# Nanobody variants against an acyl carrier protein

The target is the acyl carrier protein of Bdellovibrio bacteriovorus.

Target sequence: MAIHPKVKDIIVEQLGVDPDKVKAEASFIDDLGADSLDIVELVMAMEEEFDLEIPDEDAEKLKTVQDVASYLEKKGKA

Starting nanobody binder, numbered sequentially rather than by an antibody scheme: EVQLVESGGGLVKPGGSLRLSCAASGRFFEDLILAWFRQAPGKEREFVSAITRRGRTLYADSVKGRFTISRDNAKNSLYLQMNSLRAEDTAVYYCAASETGRRYRRAEYLEYWGQGTLVTVSS

The predicted pose of the binder on its target:
């Protein structure tokens, strides 16, 4: 599955991970080593980059790279 | 250029409250990501809280539920309401800002800094 390049770039920057590990099915916590604050900061970065508001109830459902990519696509941003 | 000036620090007993203010000058305040950091003697500067342009907030676990960050764009001001203060909250508190809005829990990613205001929590 193709991931929007900017989404991948943000994840790599925010989590400090190898780009090769940023796969669609990768879990932020389990696979990419994020803690809860990293996830909040990641959501904040996505909001700023893509100029959208992500309600807390939506943000807590974003557990994998695919979840973020699908959410942004659904909002017409990616 | 953005200049930041903190105020509101002081001596307070455990369980007490203080409200810190940060007055900003220079570029449009509403375009900044804003943050509070603190530094206790002999420690590294640590993240306390941040607030985005859109008002989303982030708190360090050690202050969550006790501290509240807010911004008032009409007054070019950032605030930190500190409740239920503990001795471990004793530190110099710094106002910080960034135009880029990324990795603002890392001090090296914040572009603008105030000189700090001392908060002492002592029994």
């Amino acid at each position: 599955m193709a991931i929007h390049p900017k989404v991948k770039d943000i994840i790599v920057e925010q989590l400090g991970v190898d780009p090769d590990k940023v796969k669609a099915e990768a879990s932020f916590i389990d696979d990419l080593g994020a803690d809860s604050l990293d996830i909040v900061e990641l959501v904040m970065a996505m909001e700023e980059e893509f100029d959208l508001e992500i309600p807390d109830e939506d943000a807590e459902k974003l557990k994998t790279v695919q979840d973020v990519a699908s959410y942004l696509e659904k909002k017409g941003k990616a | 250029e953005v200049q930041l000036v903190e105020s509101g620090g002081g001596l307070v007993k455990p369980g007490g409250s203080l409200r810190l203010s940060c007055a900003a000058s220079g570029r449009f305040f509403e375009d900044l990501i804003l943050a509070w950091f603190r530094q206790a003697p002999g420690k590294e500067r640590e993240f306390v809280s941040a607030i985005t342009r859109r008002g989303r907030t982030l708190y360090a676990d050690s202050v969550k539920g006790r501290f509240t960050i807010s911004r008032d764009n009409a007054k070019n001001s950032l605030y930190l309401q500190m409740n239920s203060l503990r001795a471990e909250d004793t530190a110099v508190y710094y106002c910080a800002a960034s135009e880029t809005g990324r990795r603002y829990r890392r001090a090296e990613y914040l572009e603008y800094w105030g000189q700090g205001t001392l908060v002492t929590v002592s029994s």

All structures and effects on binding are computed predictions, untested by experiment.

1. Problem: L58F enlarges a hydrophobic residue in CDR2 of the starting binder, which has no reliable pose on the target. A colleague expects poorer binding. Do the predictions agree? Solution: Yes, predicted binding is weaker. This candidate has no reliable pose either, so contacts cannot explain why. The start remains the parent sequence.

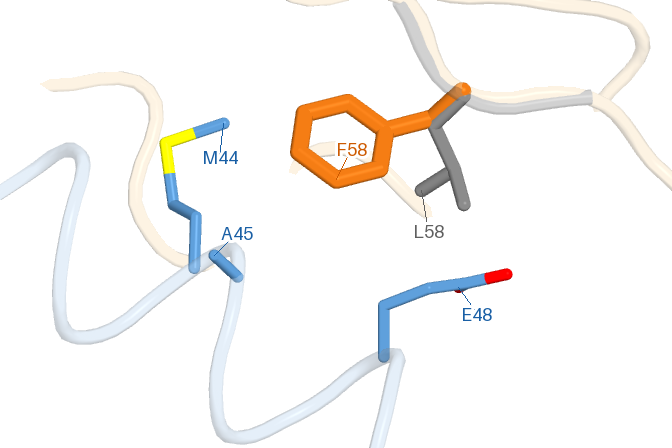
L58F near target M44, A45 and E48, with the old binder laid onto the new pose (old side chain gray, new orange, target residues blue). These views use one predicted model apiece and draw its polar contacts as dashes; the text counts only contacts that most of the models share.

2. Problem: R105N removes a positive charge from CDR3, whose contacts are also uncertain. True or false: binding stays about the same? Solution: False; modelled binding is worse. The pose is still unresolved, though losing a positive charge may hurt against so acidic a target.

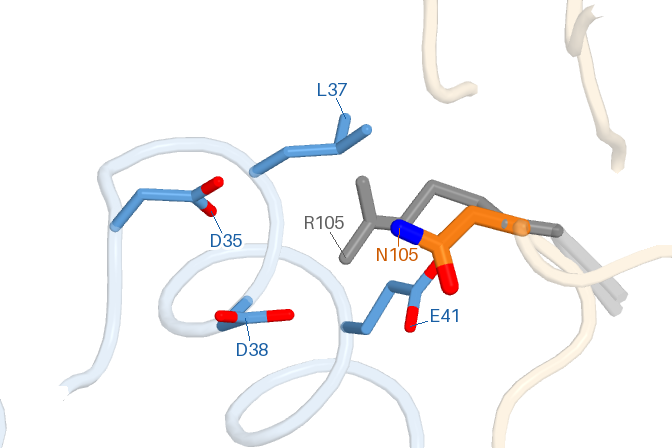
R105N beside target D35, L37, D38 and E41.

3. Problem: Y104L replaces a CDR3 tyrosine, its contacts unknown, with a smaller aliphatic residue. Does binding tighten or loosen? Solution: It is predicted to tighten, and this candidate becomes the parent sequence. A pose emerges with the backbone of binder L104 hydrogen-bonded to target E41. Leucine may help the loop settle.

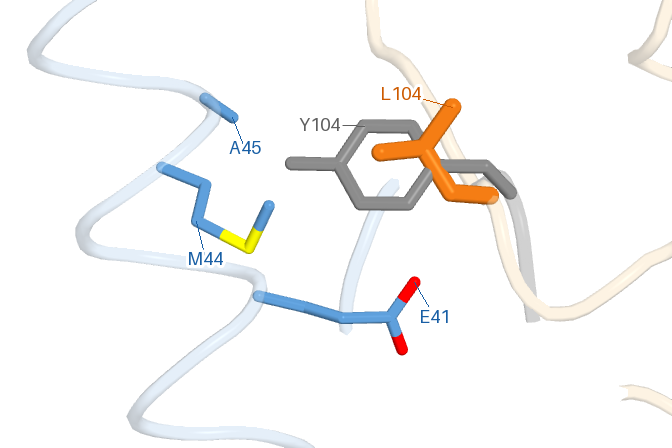
Y104L beside target E41, M44 and A45.

4. Problem: Binder R54, in CDR2, lies against target D51 and forms a salt bridge with it. Is the effect of R54F on affinity positive, negative or null? Solution: Strongly positive in the prediction, and the edit is carried forward. F54 contacts target E47, D51, L52 and E53. Binder R53 takes over the bridge to D51, and binder R105 gains a backbone hydrogen bond to target E41. The ring seems to add packing while its neighbour handles the charge.

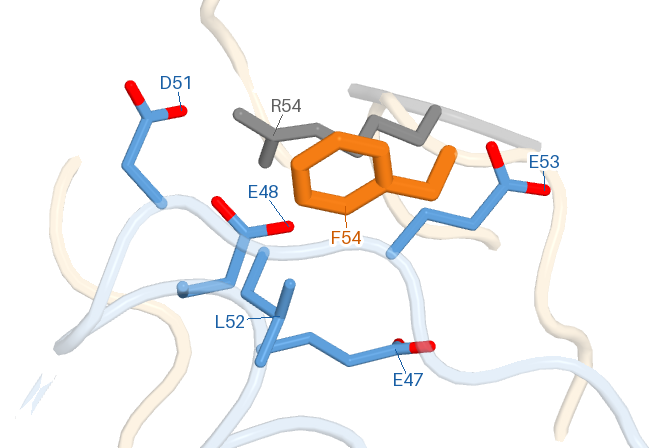
R54F beside target E47, D51, L52 and E53.

5. Problem: F54S swaps that ring, with its contacts to target E47, D51, L52 and E53, for a small polar group. How does it look for binding? Solution: Poor; predicted binding deteriorates sharply. Serine only grazes target E48. Binder R53 loses its bridge to target D51, and binder R56 its contact with target V43, suggesting that the ring also positions its neighbours.

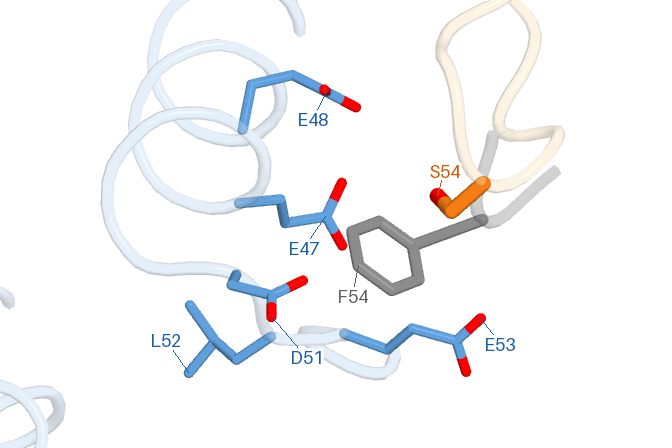
F54S beside target E47, E48, D51 and E53.

6. Problem: Binder R103, in CDR3, rests against target E13 and Q14, hydrogen-bonding to the E13 backbone and, through its own backbone, to Q14. Does R103Y weaken binding, as a colleague suspects? Solution: Yes, computed binding is far weaker. Tyrosine touches and hydrogen-bonds to E13 but lets go of Q14. Arginine's flexibility and charge probably suit this spot better.

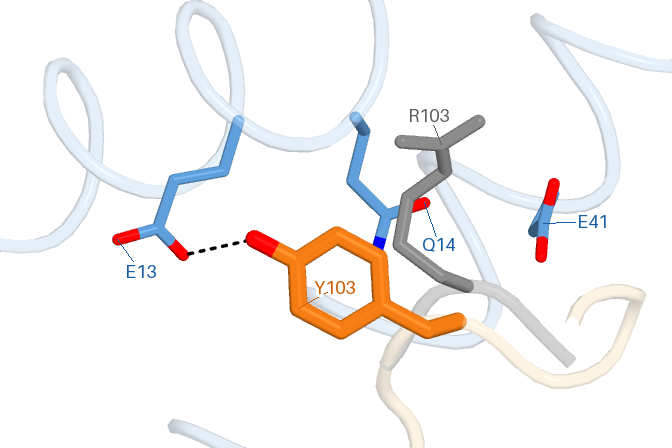
R103Y beside target E13, Q14 and E41.

7. Problem: F54G removes the binder side chain lying across target E47 and the D51 to E53 loop. True or false: the candidate binds about as well as the parent sequence? Solution: False; it is predicted to bind far worse. Glycine merely brushes target E48 and E53, and binder R53 loses its bridge to D51. As with serine, lost packing is the likely cause.

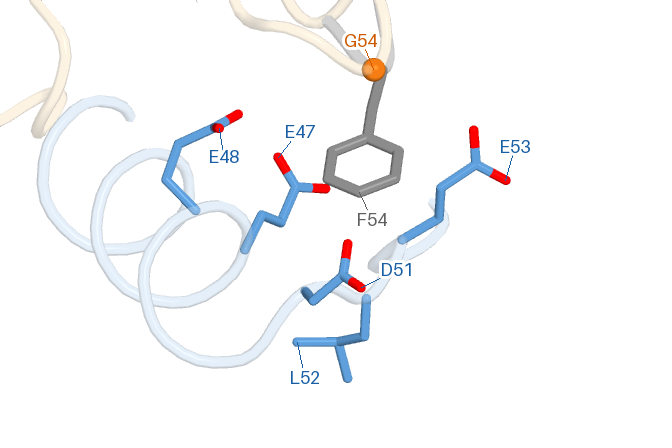
F54G beside target E47, E48, D51 and E53.

8. Problem: Binder R105 contacts target L37 and E41, forms salt bridges with D38 and E41, and hydrogen-bonds to E41 through its backbone. Does R105K tighten or loosen binding? Solution: Modelled binding loosens greatly. Lysine keeps the packing and salt bridges but loses the backbone bond. Charge alone seems insufficient, and arginine's shape may help place the loop.

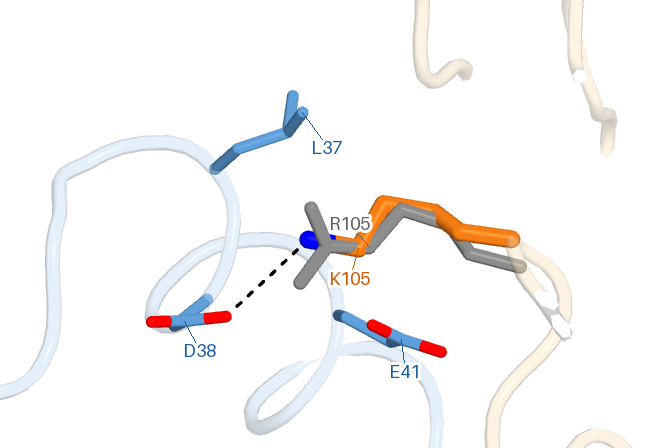
R105K beside target L37, D38 and E41.

9. Problem: Binder L58 now nestles against target L37, V40, E41 and M44. Is the effect of L58E on affinity positive, negative or null? Solution: The predicted effect is strongly negative. Glutamate loses L37 and brings a negative charge close to E41. Repulsion, along with placing a charge on a largely hydrophobic patch, probably explains the drop.

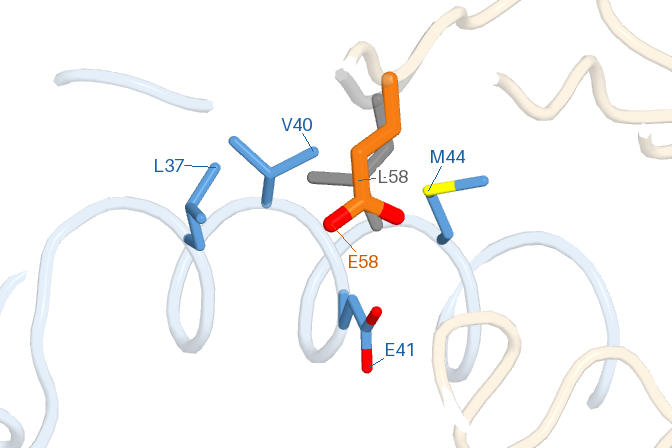
L58E beside target L37, V40, E41 and M44.

10. Problem: R105H changes the binder arginine that touches target L37 and pairs with D38 and E41. How does it look for binding? Solution: Poor; computed binding is far worse, and no dependable pose remains. Histidine is shorter and mostly neutral, so it probably cannot sustain those salt bridges.

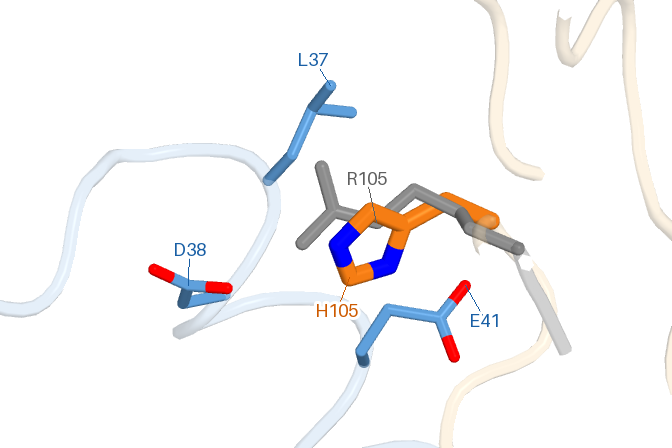
R105H beside target L37, D38 and E41.

11. Problem: L58V shortens the binder side chain on target L37, V40, E41 and M44. A colleague thinks binding suffers. Does it? Solution: Yes, predicted binding is weaker, though the loss is smaller than with glutamate. Valine keeps V40 and M44 but misses L37 and E41, suggesting suitable chemistry with too little reach.

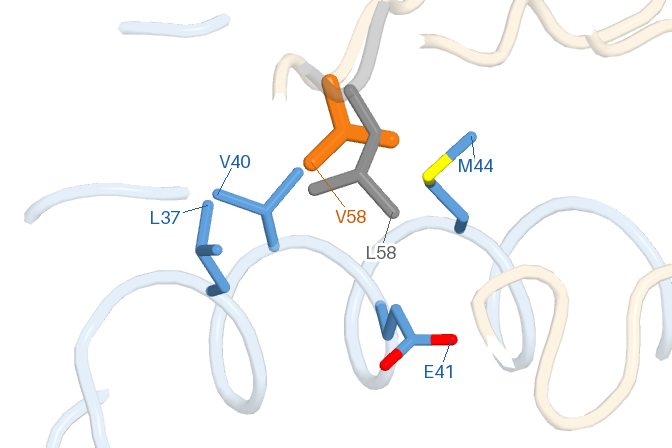
L58V beside target L37, V40, E41 and M44.

12. Problem: F54I trades the binder's ring on target E47, D51, L52 and E53 for a branched hydrophobic group. True or false: binding is comparable? Solution: False; modelled binding is far worse. Isoleucine retains only E47 and E53. The broad, flat ring appears to matter beyond hydrophobicity alone.

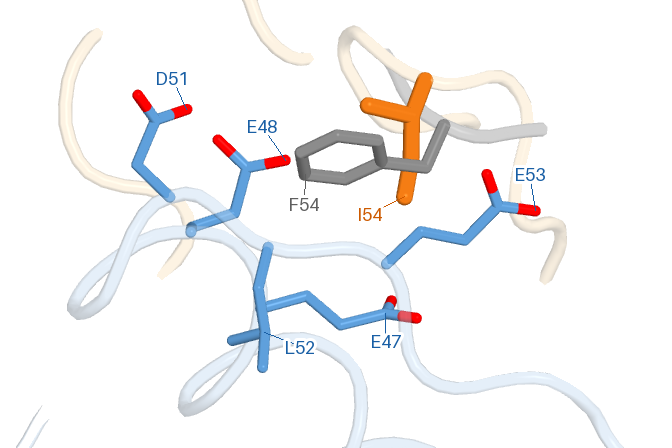
F54I beside target E47, D51, L52 and E53.

13. Problem: Binder R56, in CDR2, lies along target V43, M44 and E47, forms salt bridges with target E47 and D56, and hydrogen-bonds to the backbone of target I54. Does R56V tighten or loosen binding? Solution: It is predicted to loosen greatly, and the pose becomes uncertain. Valine's side chain can form neither salt bridges nor hydrogen bonds, so the loop probably loses an anchor.

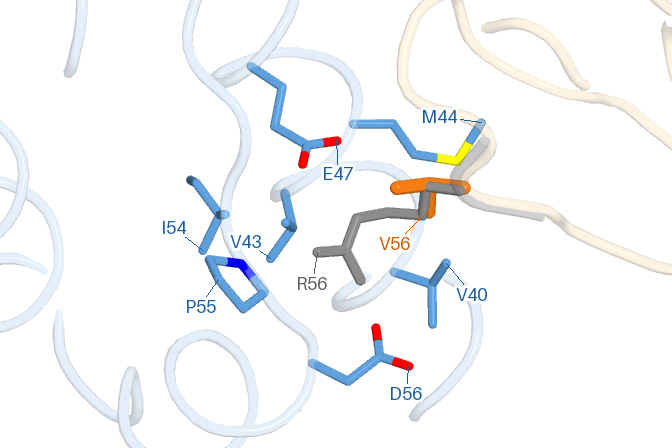
R56V beside target V43, M44, E47, I54 and D56.

14. Problem: Binder L104 meets target E41 through a backbone hydrogen bond. Is the effect of L104K on affinity positive, negative or null? Solution: Strongly negative in the prediction. With no trustworthy pose, the cause is unclear, but extra positive charge does not automatically help against an acidic surface.

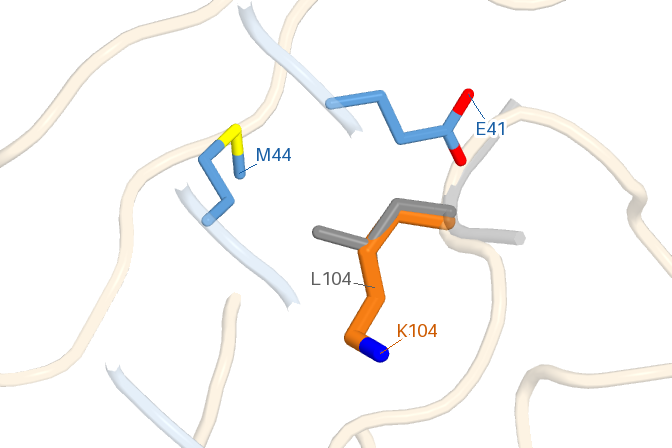
L104K beside target E41 and M44.

15. Problem: Binder I33, in CDR1, touches target E48. How does I33L look for binding? Solution: Promising: predicted binding improves, and the candidate becomes the parent sequence. L33 has no persistent contact with the target, so contacts do not explain the gain. Leucine might fit better among the binder's own loops.

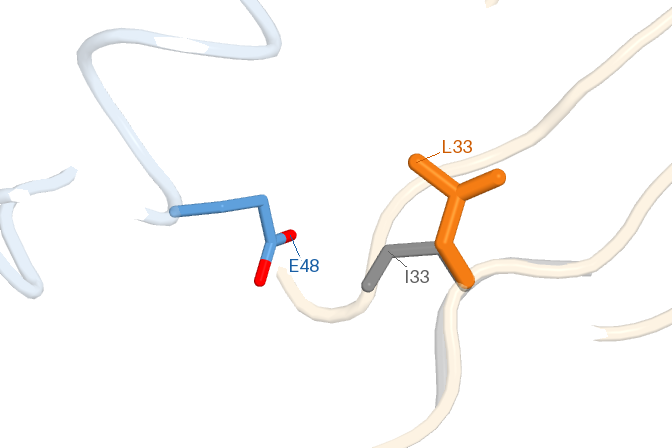
I33L beside target E48.

16. Problem: F54R restores the binder's starting arginine in place of the ring on target E47, D51, L52 and E53. A colleague expects weaker binding than the new parent sequence. Is that borne out? Solution: Yes, computed binding is far weaker. R54 contacts only D51, forming a salt bridge while binder R53 loses its own. The edit seems to give up packing just to move a charge pair.

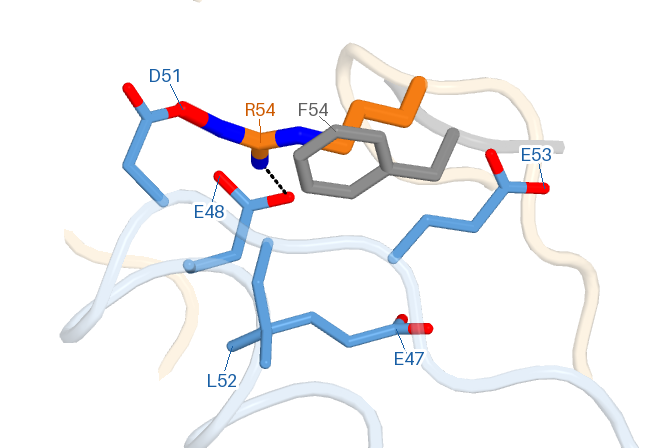
F54R beside target E47, D51, L52 and E53.

17. Problem: L104F enlarges the binder residue whose backbone bonds to target E41. True or false: binding is about equal? Solution: False; it is predicted to be far worse. F104 keeps the bond and adds contact with target E41 and M44, but binder L58 loses E41, and binder R102 comes near the like-charged target K6. A ring here may disturb its surroundings, consistent with tyrosine also trailing leucine.

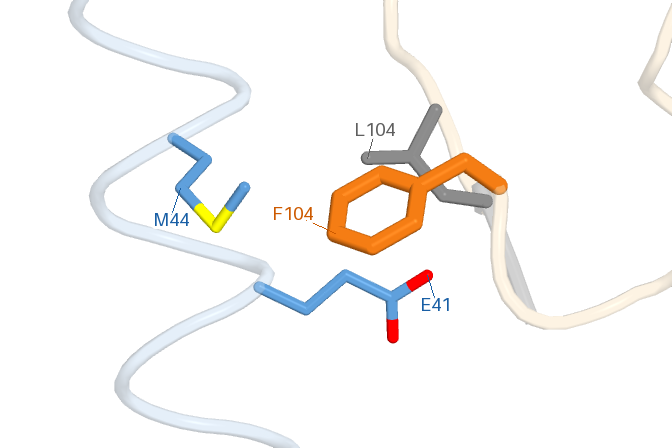
L104F beside target E41 and M44.

18. Problem: Binder L33 has no lasting target contact. Does L33Y tighten or loosen binding? Solution: Modelled binding loosens greatly. Tyrosine touches and hydrogen-bonds to target E48, but binder R53 no longer rests against E48, and binder R103 loses its packing with target E13 and its backbone bond to Q14. The bulky ring probably displaces more useful contacts.

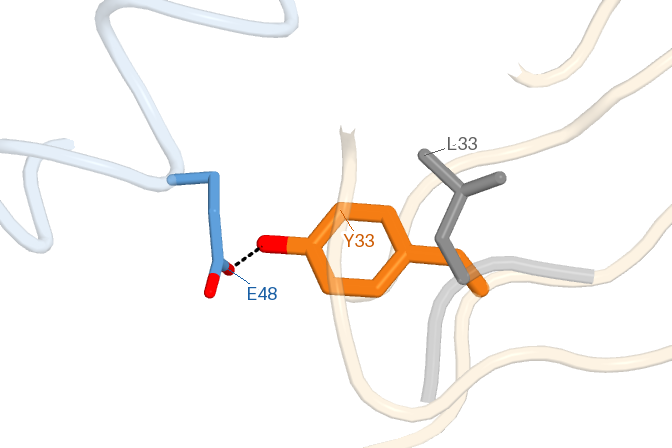
L33Y beside target E48.

The best candidate is I33L+R54F+Y104L. It is predicted to bind far better than the start, with moderate confidence in its modelled interface.

Final sequence: EVQLVESGGGLVKPGGSLRLSCAASGRFFEDLLLAWFRQAPGKEREFVSAITRFGRTLYADSVKGRFTISRDNAKNSLYLQMNSLRAEDTAVYYCAASETGRRLRRAEYLEYWGQGTLVTVSS

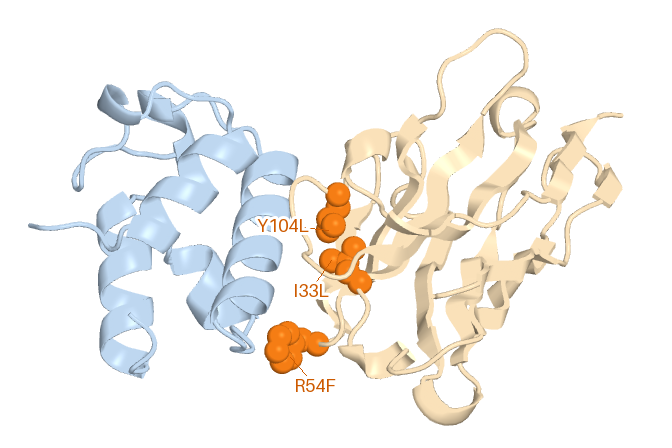
The final complex, with the target pale blue, the binder pale orange and the side chains of I33L+R54F+Y104L as orange spheres.

Against this target, the predictions favor well-placed arginines around closely fitted hydrophobic residues. In CDR2, binder R53 pairs with target E48 and D51, and binder R56 with target E47 and D56. In CDR3, binder R102 pairs with target E13 and E49, binder R103 holds target E13 and Q14, and binder R105 pairs with target D38 and E41. R53 and R102 are never edited, so their importance is inferred from contacts alone.

For packing, the predictions favor phenylalanine at binder position 54, across target E47 and the D51 to E53 loop, and leucine at 58, on target L37, V40 and M44. Leucine is also preferred at binder positions 33 and 104, despite little direct contact. They argue against replacing binder R56, R103 or R105 (even with lysine at 105), removing the ring at 54, putting a shorter or acidic residue at 58, or placing lysine at 104. Aromatic rings at 33 and 104 are disfavored too, as their new contacts come with losses elsewhere.